# Mutating a minibinder against a 25-like lysozyme family protein

The target was a 25-like lysozyme family protein from Francisella philomiragia.

Target sequence: MAYDRETGKQINDYIANIKQQITEILQTPKTTRLKNRKYGCELYKLIDKPINEQLKREVVRIVYEAIVEQLSQVKVLQVLVEVEFGKLVIHIEFEVNNQIDNTDVAIGNIYG

Starting binder sequence: GSKSSFRITFDEKYREKFKKILKKYDKVMDKADDGDLDEEEYEEAKKEFNALMDEMEKESKKQQ

Modelled complex:
Amino acid sequence: MAYDRETGKQINDYIANIKQQITEILQTPKTTRLKNRKYGCELYKLIDKPINEQLKREVVRIVYEAIVEQLSQVKVLQVLVEVEFGKLVIHIEFEVNNQIDNTDVAIGNIYG
Amino acid sequence: GSKSSFRITFDEKYREKFKKILKKYDKVMDKADDGDLDEEEYEEAKKEFNALMDEMEKESKKQQ
Repeated sequence: MAYDRETGKQINDYIANIKQQITEILQTPKTTRLKNRKYGCELYKLIDKPINEQLKREVVRIVYEAIVEQLSQVKVLQVLVEVEFGKLVIHIEFEVNNQIDNTDVAIGNIYG
Repeated sequence: GSKSSFRITFDEKYREKFKKILKKYDKVMDKADDGDLDEEEYEEAKKEFNALMDEMEKESKKQQ
């Protein structure tokens, strides 16, 4: 049995799909009108809040929860929250199928 | 410039506790969204969450 590159390409495509799903989840507001629908996240609730340590902790909570609820195959290893001039960038390190990878998600401007 | 960052590493020893705290926090926030806020329950859940974040943040800084 010969190992070929298609197996490696398949796992890379899968991880790329996971990164895209993380991005879509974090950039999609979760609706409360349909209680059984949990797609998206609650980051939109923080838009008008003061930027401080508590807000960054809330970002970590919301991000972690959204990923683990919607992508059960993903193990979140680290979350880094960066805030600069009202711009929120979230760096997620995760593990899936014993592979560790990272993705960055930019959330739009937080107007003051 | 005006830049701030916050890093949390999820070591295995925190995962179950974090999961339980998130579940408790979610229940309180759902009640608040429905206009049924229990202020004492909310403050307790927030206190537990922040205490764990304090501990996890210290651990994350050791890894820098």

All structures and outcomes here are computed predictions, with no experiments behind them.

## Asp26Tyr

The starting binder served as the first parent. Its Asp26, in the first helix, lay near the like-charged Glu65 and Glu69 of the target. Asp26Tyr was predicted to be deleterious, so the parent was kept. The tyrosine packed on Glu65 and removed the apparent repulsion, so these contacts did not explain the result.

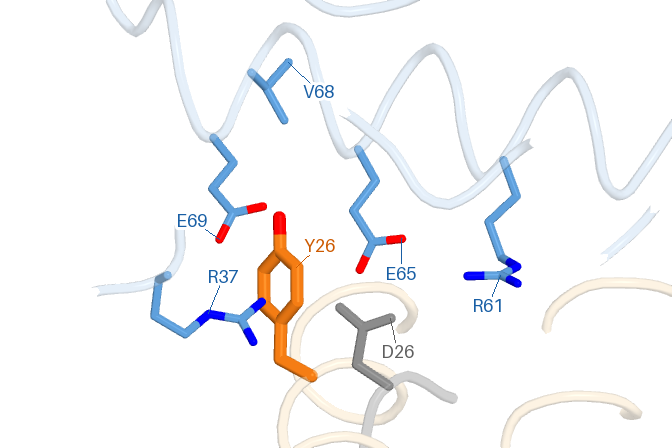
Asp26Tyr near Arg61, Glu65 and Glu69, with the old side chain gray, the new one orange and target residues blue. Each close-up shows one of several predicted models, with close polar atoms joined by dashes; only those that persist from model to model count as bonds in the text.

## Phe10Leu, Arg15Phe and Glu57Lys

Binder Phe10, just past the strand, packed on target Val60, Tyr64, Val76, Leu77 and Val79. Arg15, in the first helix, lay against target Lys75 and hydrogen-bonded to the Val76 backbone. Glu57, in the second helix, formed a salt bridge with target Arg57 near Glu53.

Together, Phe10Leu, Arg15Phe and Glu57Lys were predicted to be strongly deleterious, and the mutant was dropped. It could not be placed reliably on the target, leaving no new contacts to interpret. A smaller hydrophobic anchor, a missing hydrogen-bond donor or the charge reversal could each have contributed.

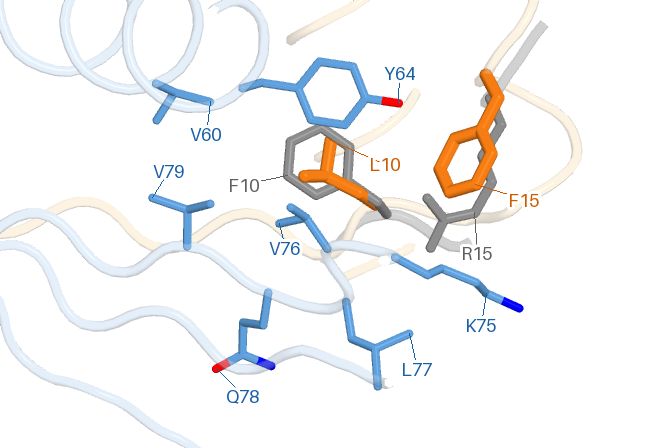
Phe10Leu and Arg15Phe with target Val60, Tyr64 and the stretch from Lys75 to Val79.

## Phe6Trp and Arg15Leu

Phe6, on the binder's strand, packed on target Lys56, Arg57 and Val60 while its backbone paired with Val81. Phe6Trp was combined with Arg15Leu, at the residue bonded to the target's Val76 backbone.

The prediction was strongly deleterious, and neither mutation was kept. Trp6 preserved the strand pairing but no longer touched Arg57, while Leu15 packed on target Tyr64 and gave up the Val76 bond. The indole may have fitted poorly, or the lost bond may have mattered more.

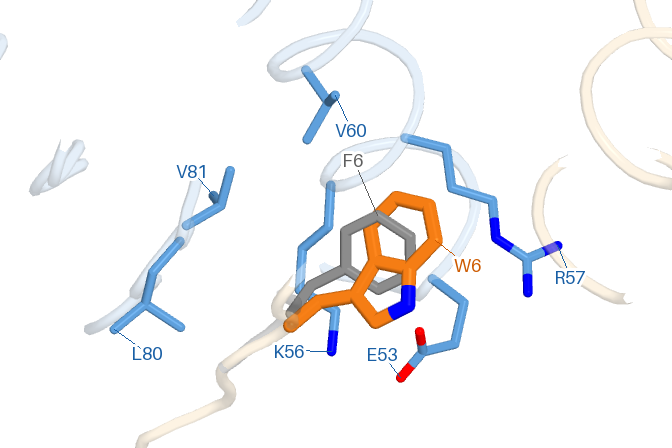
Phe6Trp beside target Lys56, Arg57, Val60 and Val81.

## Phe49Arg

In the binder's second helix, Phe49 rested on target Arg57 and Arg61. Phe49Arg was predicted to be neutral and was not adopted. The arginine packed on Arg61 and formed a salt bridge with target Glu65, while binder Glu12 lost its bridge to target Lys75. The new charge pair may have been offset by that loss and by repulsion from Arg61.

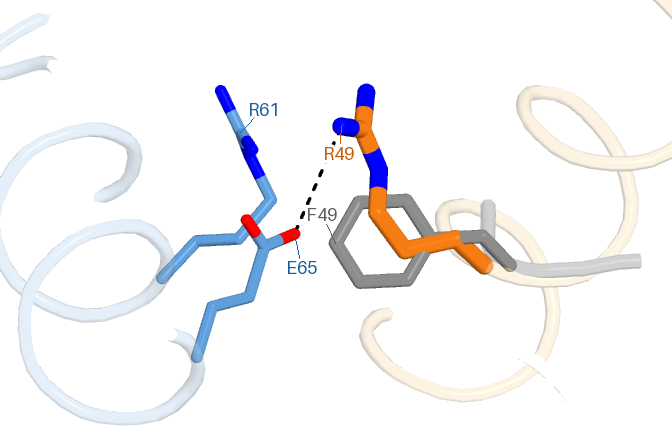
Phe49Arg with target Arg61 and Glu65, the old binder overlaid on the new pose.

## Lys46Phe

Binder Lys46, also in the second helix, only grazed target Gln54. For Lys46Phe the prediction was neutral, leaving the parent in place. The ring did pack on Gln54, but covering a polar residue at the interface's edge probably offered little.

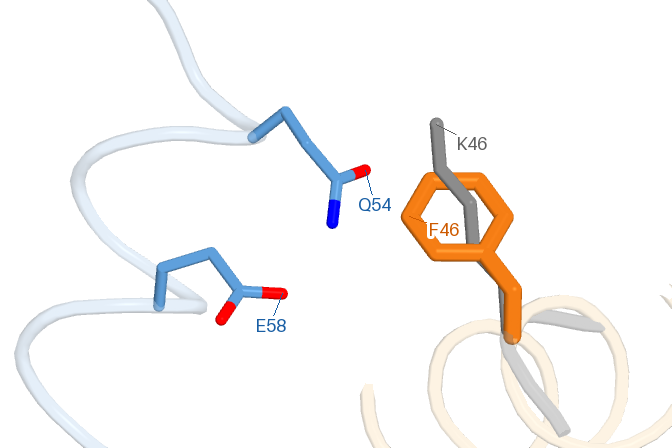
Lys46Phe near target Gln54 and Glu58.

## Ser4Asn, Phe6Leu and Lys19Glu

Binder Ser4, just before the strand, hydrogen-bonded to target Lys56 and paired with the Val83 backbone. Phe6 lay on target Lys56, Arg57 and Val60, and Lys19, in the first helix, had no stable partner.

Ser4Asn, Phe6Leu and Lys19Glu were predicted to be beneficial as a set, and this mutant became the parent. Asn4 kept only the backbone pairing, whereas Leu6 kept all of the phenylalanine's partners. Glu19 packed on and hydrogen-bonded to target Tyr64, which also gained a bond from binder Arg15. A carboxylate suits a tyrosine hydroxyl, making this network a plausible cause, although no mutation was tested alone.

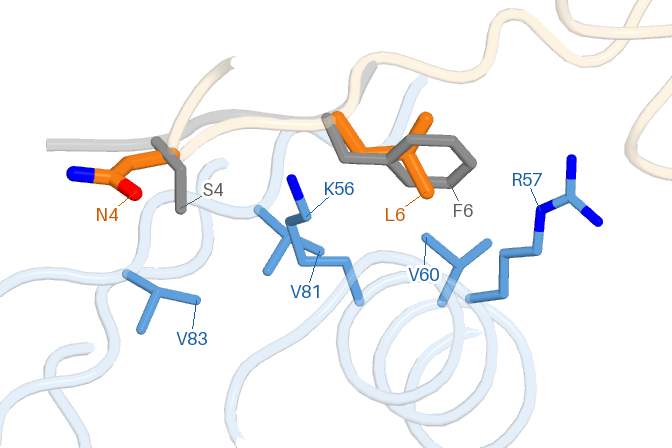
Phe6Leu and Ser4Asn with target Lys56, Arg57, Val60, Val81 and Val83.

## Lys46Pro, Phe49Leu and Met53Asp

These mutations all fell in the binder's second helix. Lys46 brushed target Gln54, Phe49 covered Arg57 and Arg61, and Met53 packed on Arg57 and Val60.

Predicted to be strongly deleterious, the combination was discarded. Pro46 packed on target Gln54 and Glu58, and Leu49 retained only Arg61. Asp53 left Val60 and formed a salt bridge with Arg57, but binder Asp54 lost its own bridge to that arginine, and Asn50 lost its bond to target Gln54. The new charge probably just displaced an existing partner at the cost of hydrophobic packing, and proline may also have strained the helix.

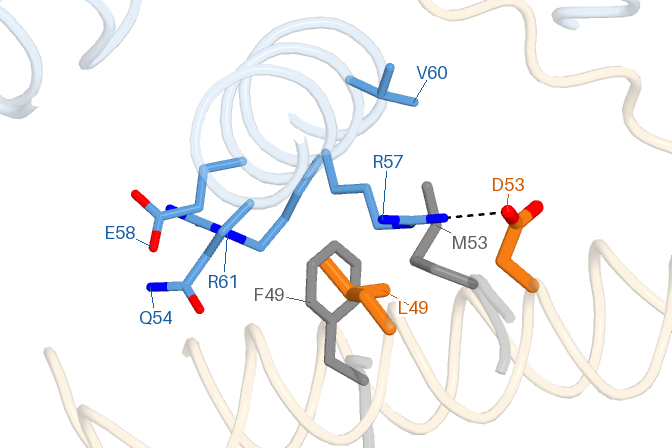
Phe49Leu and Met53Asp beside target Gln54, Arg57, Val60 and Arg61.

## Leu22Val

From the binder's first helix, Leu22 packed on target Arg61, Tyr64 and Glu65. Leu22Val was predicted to be beneficial and was carried forward into a new parent. Valine kept Arg61 and Glu65 but no longer reached Tyr64. Farther along, binder Tyr25 gained packing on target Glu58, and Asp33 regained a salt bridge with target Lys45. The shorter side chain may have let the helix settle more favorably.

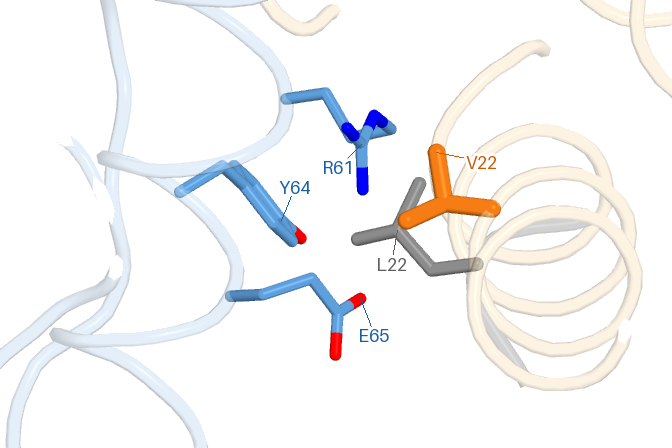
Leu22Val against target Arg61, Tyr64 and Glu65.

## Leu6Ala, Lys46Glu and Phe49Val

Binder Leu6 contacted target Lys56, Arg57 and Val60, Lys46 now packed on Gln54, and Phe49 lay on Arg57 and Arg61. Leu6Ala, Lys46Glu and Phe49Val together gave a strongly deleterious prediction, so the parent stood.

Ala6 kept its backbone pairing but packed only on Lys56, Glu46 had no lasting contact, and Val49 scarcely reached Arg61. Binder Tyr25 also lost hold of target Glu58. Shrinking the side chains on either side of target Arg57 probably left its helix poorly covered.

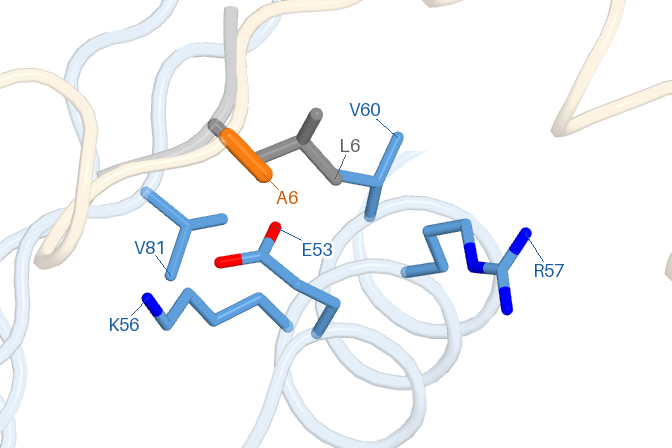
Leu6Ala with target Lys56, Arg57, Val60 and Val81.

## Asp33Glu

Asp33, late in the binder's first helix, formed a salt bridge with target Lys45. Lengthening it through Asp33Glu was predicted to be neutral, and aspartate stayed. Glutamate kept the bridge while coming near the like-charged target Glu42. Either acid apparently served here.

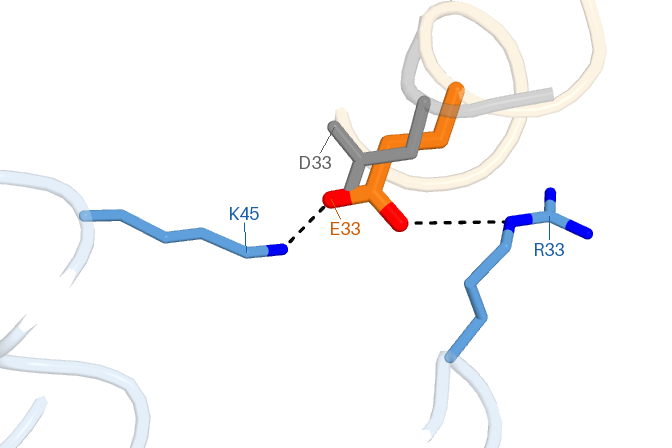
Asp33Glu near target Arg33 and Lys45.

## Val22Ile and Glu57Asn

Binder Val22 packed on target Arg61 and Glu65, while Glu57 sat between attraction to target Arg57 and repulsion from Glu53. Val22Ile with Glu57Asn came out neutral in the prediction and was not retained.

Ile22 restored contact with target Tyr64, and Asn57 had no steady partner. Removing the charge removed both attraction and repulsion, which may have cancelled, though opposing effects of the two mutations were also possible.

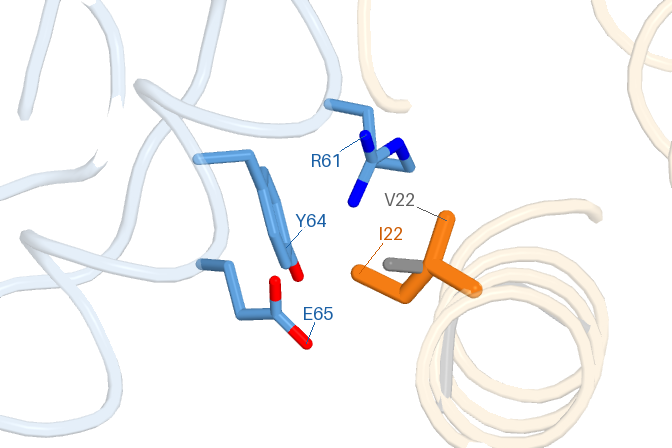
Val22Ile against target Arg61, Tyr64 and Glu65.

## Glu12Lys, Phe18Ile and Lys46Gln

In the binder's first helix, Glu12 formed a salt bridge with target Lys75 and Phe18 packed on Tyr64. Lys46 rested on target Gln54. The mutant carrying Glu12Lys, Phe18Ile and Lys46Gln was predicted to be strongly deleterious and was set aside.

Lys12 lost the bridge, and Gln46 only skimmed target Gln54 and Glu58. Although Ile18 still touched Tyr64, binder Arg15 and Glu19 both lost their hydrogen bonds to it. The charge reversal, the missing ring or both may have unsettled this end of the helix.

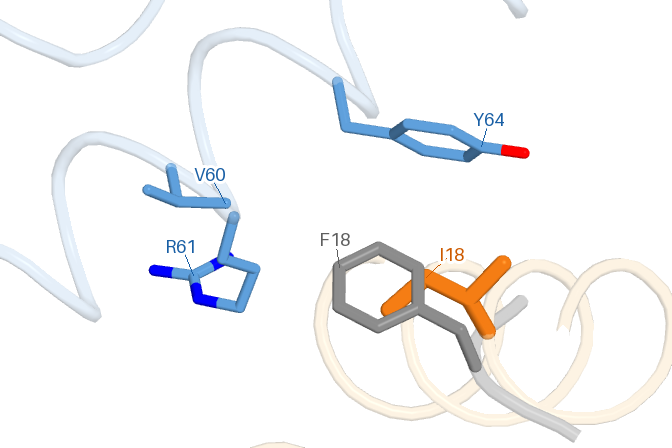
Phe18Ile beside target Val60, Arg61 and Tyr64.

## Ser5Arg

Ser5, on the binder's strand, touched target Glu82. Ser5Arg was predicted to be neutral, so serine remained. Arginine formed a salt bridge with Glu82 and packed on target Leu80, while the backbone of binder Lys3 lost a bond to target Lys56. The bridge may have been worth little because water competes well for surface charges.

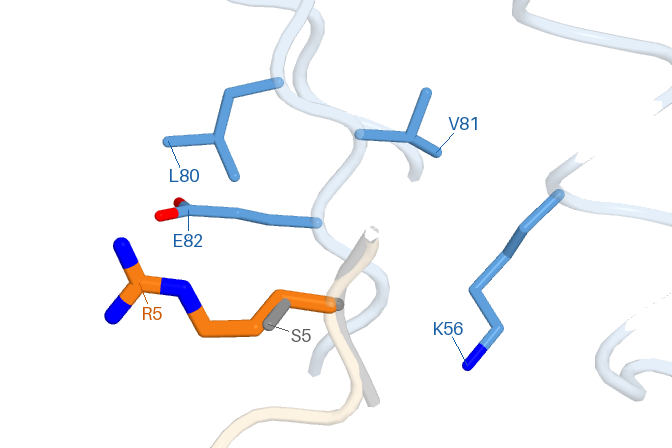
Ser5Arg with target Lys56, Leu80, Val81 and Glu82.

## Met29Leu and Glu57Asp

Met29, in the binder's first helix, made no consistent target contact, and Glu57 bridged to target Arg57 near Glu53. The pair Met29Leu and Glu57Asp was predicted to be beneficial, making this mutant the parent.

Leu29 just reached target Arg61, while Asp57 lost the salt bridge and stayed close to Glu53. These contacts did not account for the gain, and neither mutation could be credited separately.

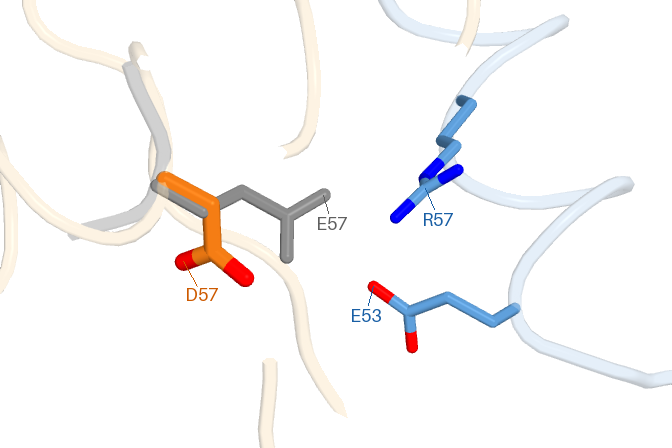
Glu57Asp near target Glu53 and Arg57.

## Val22Ala and Phe49Ala

Binder Val22 and Phe49 both packed on target Arg61, with Val22 also touching Glu65 and Phe49 touching Arg57. Val22Ala plus Phe49Ala was strongly deleterious in the prediction, and the parent was retained.

Ala22 touched only Glu65, Ala49 made no stable contact, and binder Asn50 lost its hydrogen bond to Arg57. Binder Met53 gained packing on Arg61, but probably could not replace the surface removed around it.

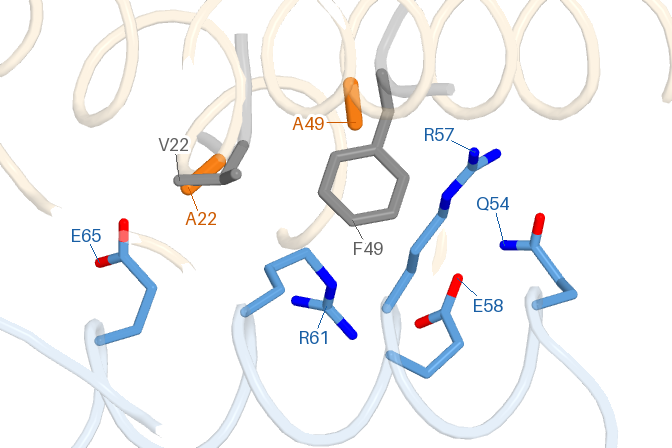
Val22Ala and Phe49Ala with target Arg57, Arg61 and Glu65.

## Ser5Arg, Thr9Leu and Lys46Leu

On the binder's strand, Ser5 touched target Glu82 and bonded through its backbone to Lys56, while Thr9 hydrogen-bonded to Gln78. Lys46 packed on target Gln54. Combining Ser5Arg, Thr9Leu and Lys46Leu was predicted to be neutral, and none was adopted.

Arg5 again bridged to Glu82 and packed on target Leu80, but lost the Lys56 bond. Leu9 traded its hydrogen bond for packing on Gln78, and Leu46 lightly touched target Gln54 and Glu58. These positions seemed tolerant of substitution.

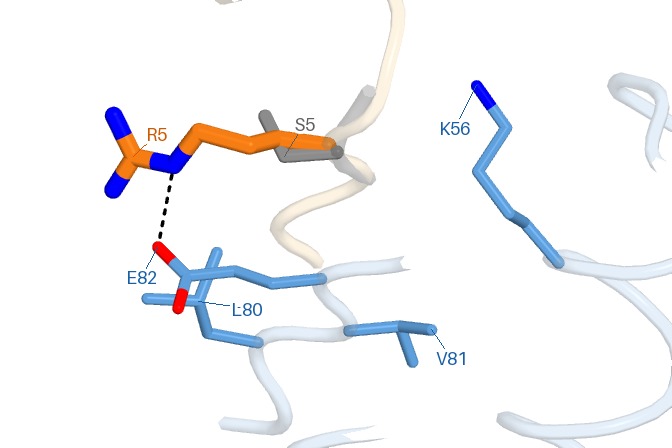
Ser5Arg beside target Lys56, Leu80, Val81 and Glu82.

## The final design

The best design carried Ser4Asn, Phe6Leu, Lys19Glu, Leu22Val, Met29Leu and Glu57Asp. It was predicted to be far better than the starting binder, with a confidently modelled interface.

Final binder sequence: GSKNSLRITFDEKYREKFEKIVKKYDKVLDKADDGDLDEEEYEEAKKEFNALMDEMDKESKKQQ

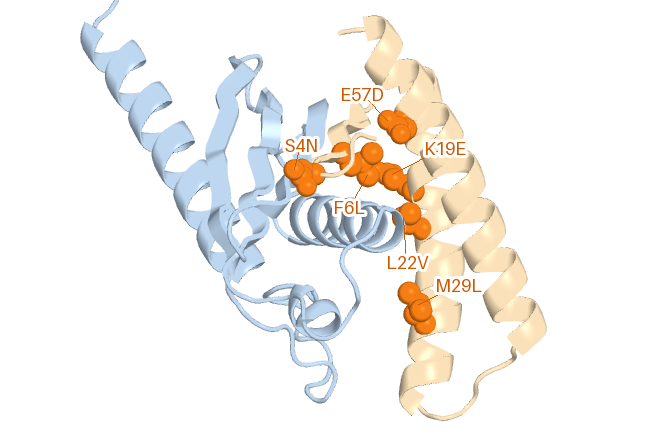
The final complex, with the target pale blue, the binder pale orange and side chains that differ from the start as orange spheres.

## What this target wants from a binder

The predictions favored a binder strand paired with the target's backbone from Leu77 to Val83, alongside hydrophobic cover for the helix bearing Arg57, Val60, Arg61 and Tyr64. On the binder, that meant leucine at position 6, Ile8, Phe10, Phe18 and Met53, with a compact valine at 22. Position 49 appeared to need a large side chain: arginine matched phenylalanine, whereas every mutant with a smaller residue there fared much worse, always alongside other mutations.

Around this core, the favored design placed binder Arg15 and Glu19 on target Tyr64, Tyr25 on Glu58, and Asn50 and Asp54 on Arg57. Acids at binder positions 12 and 33 met target Lys75 and Lys45. Extra contacts from binder positions 5 and 46 brought no predicted gain.

The predictions argued against tyrosine at binder position 26. Less certainly, because the mutations came in groups, they disfavored tryptophan or alanine at 6, smaller residues at 10 and 18, hydrophobic replacements for Arg15, alanine at 22, proline at 46, aspartate at 53, and lysine at 12 or 57.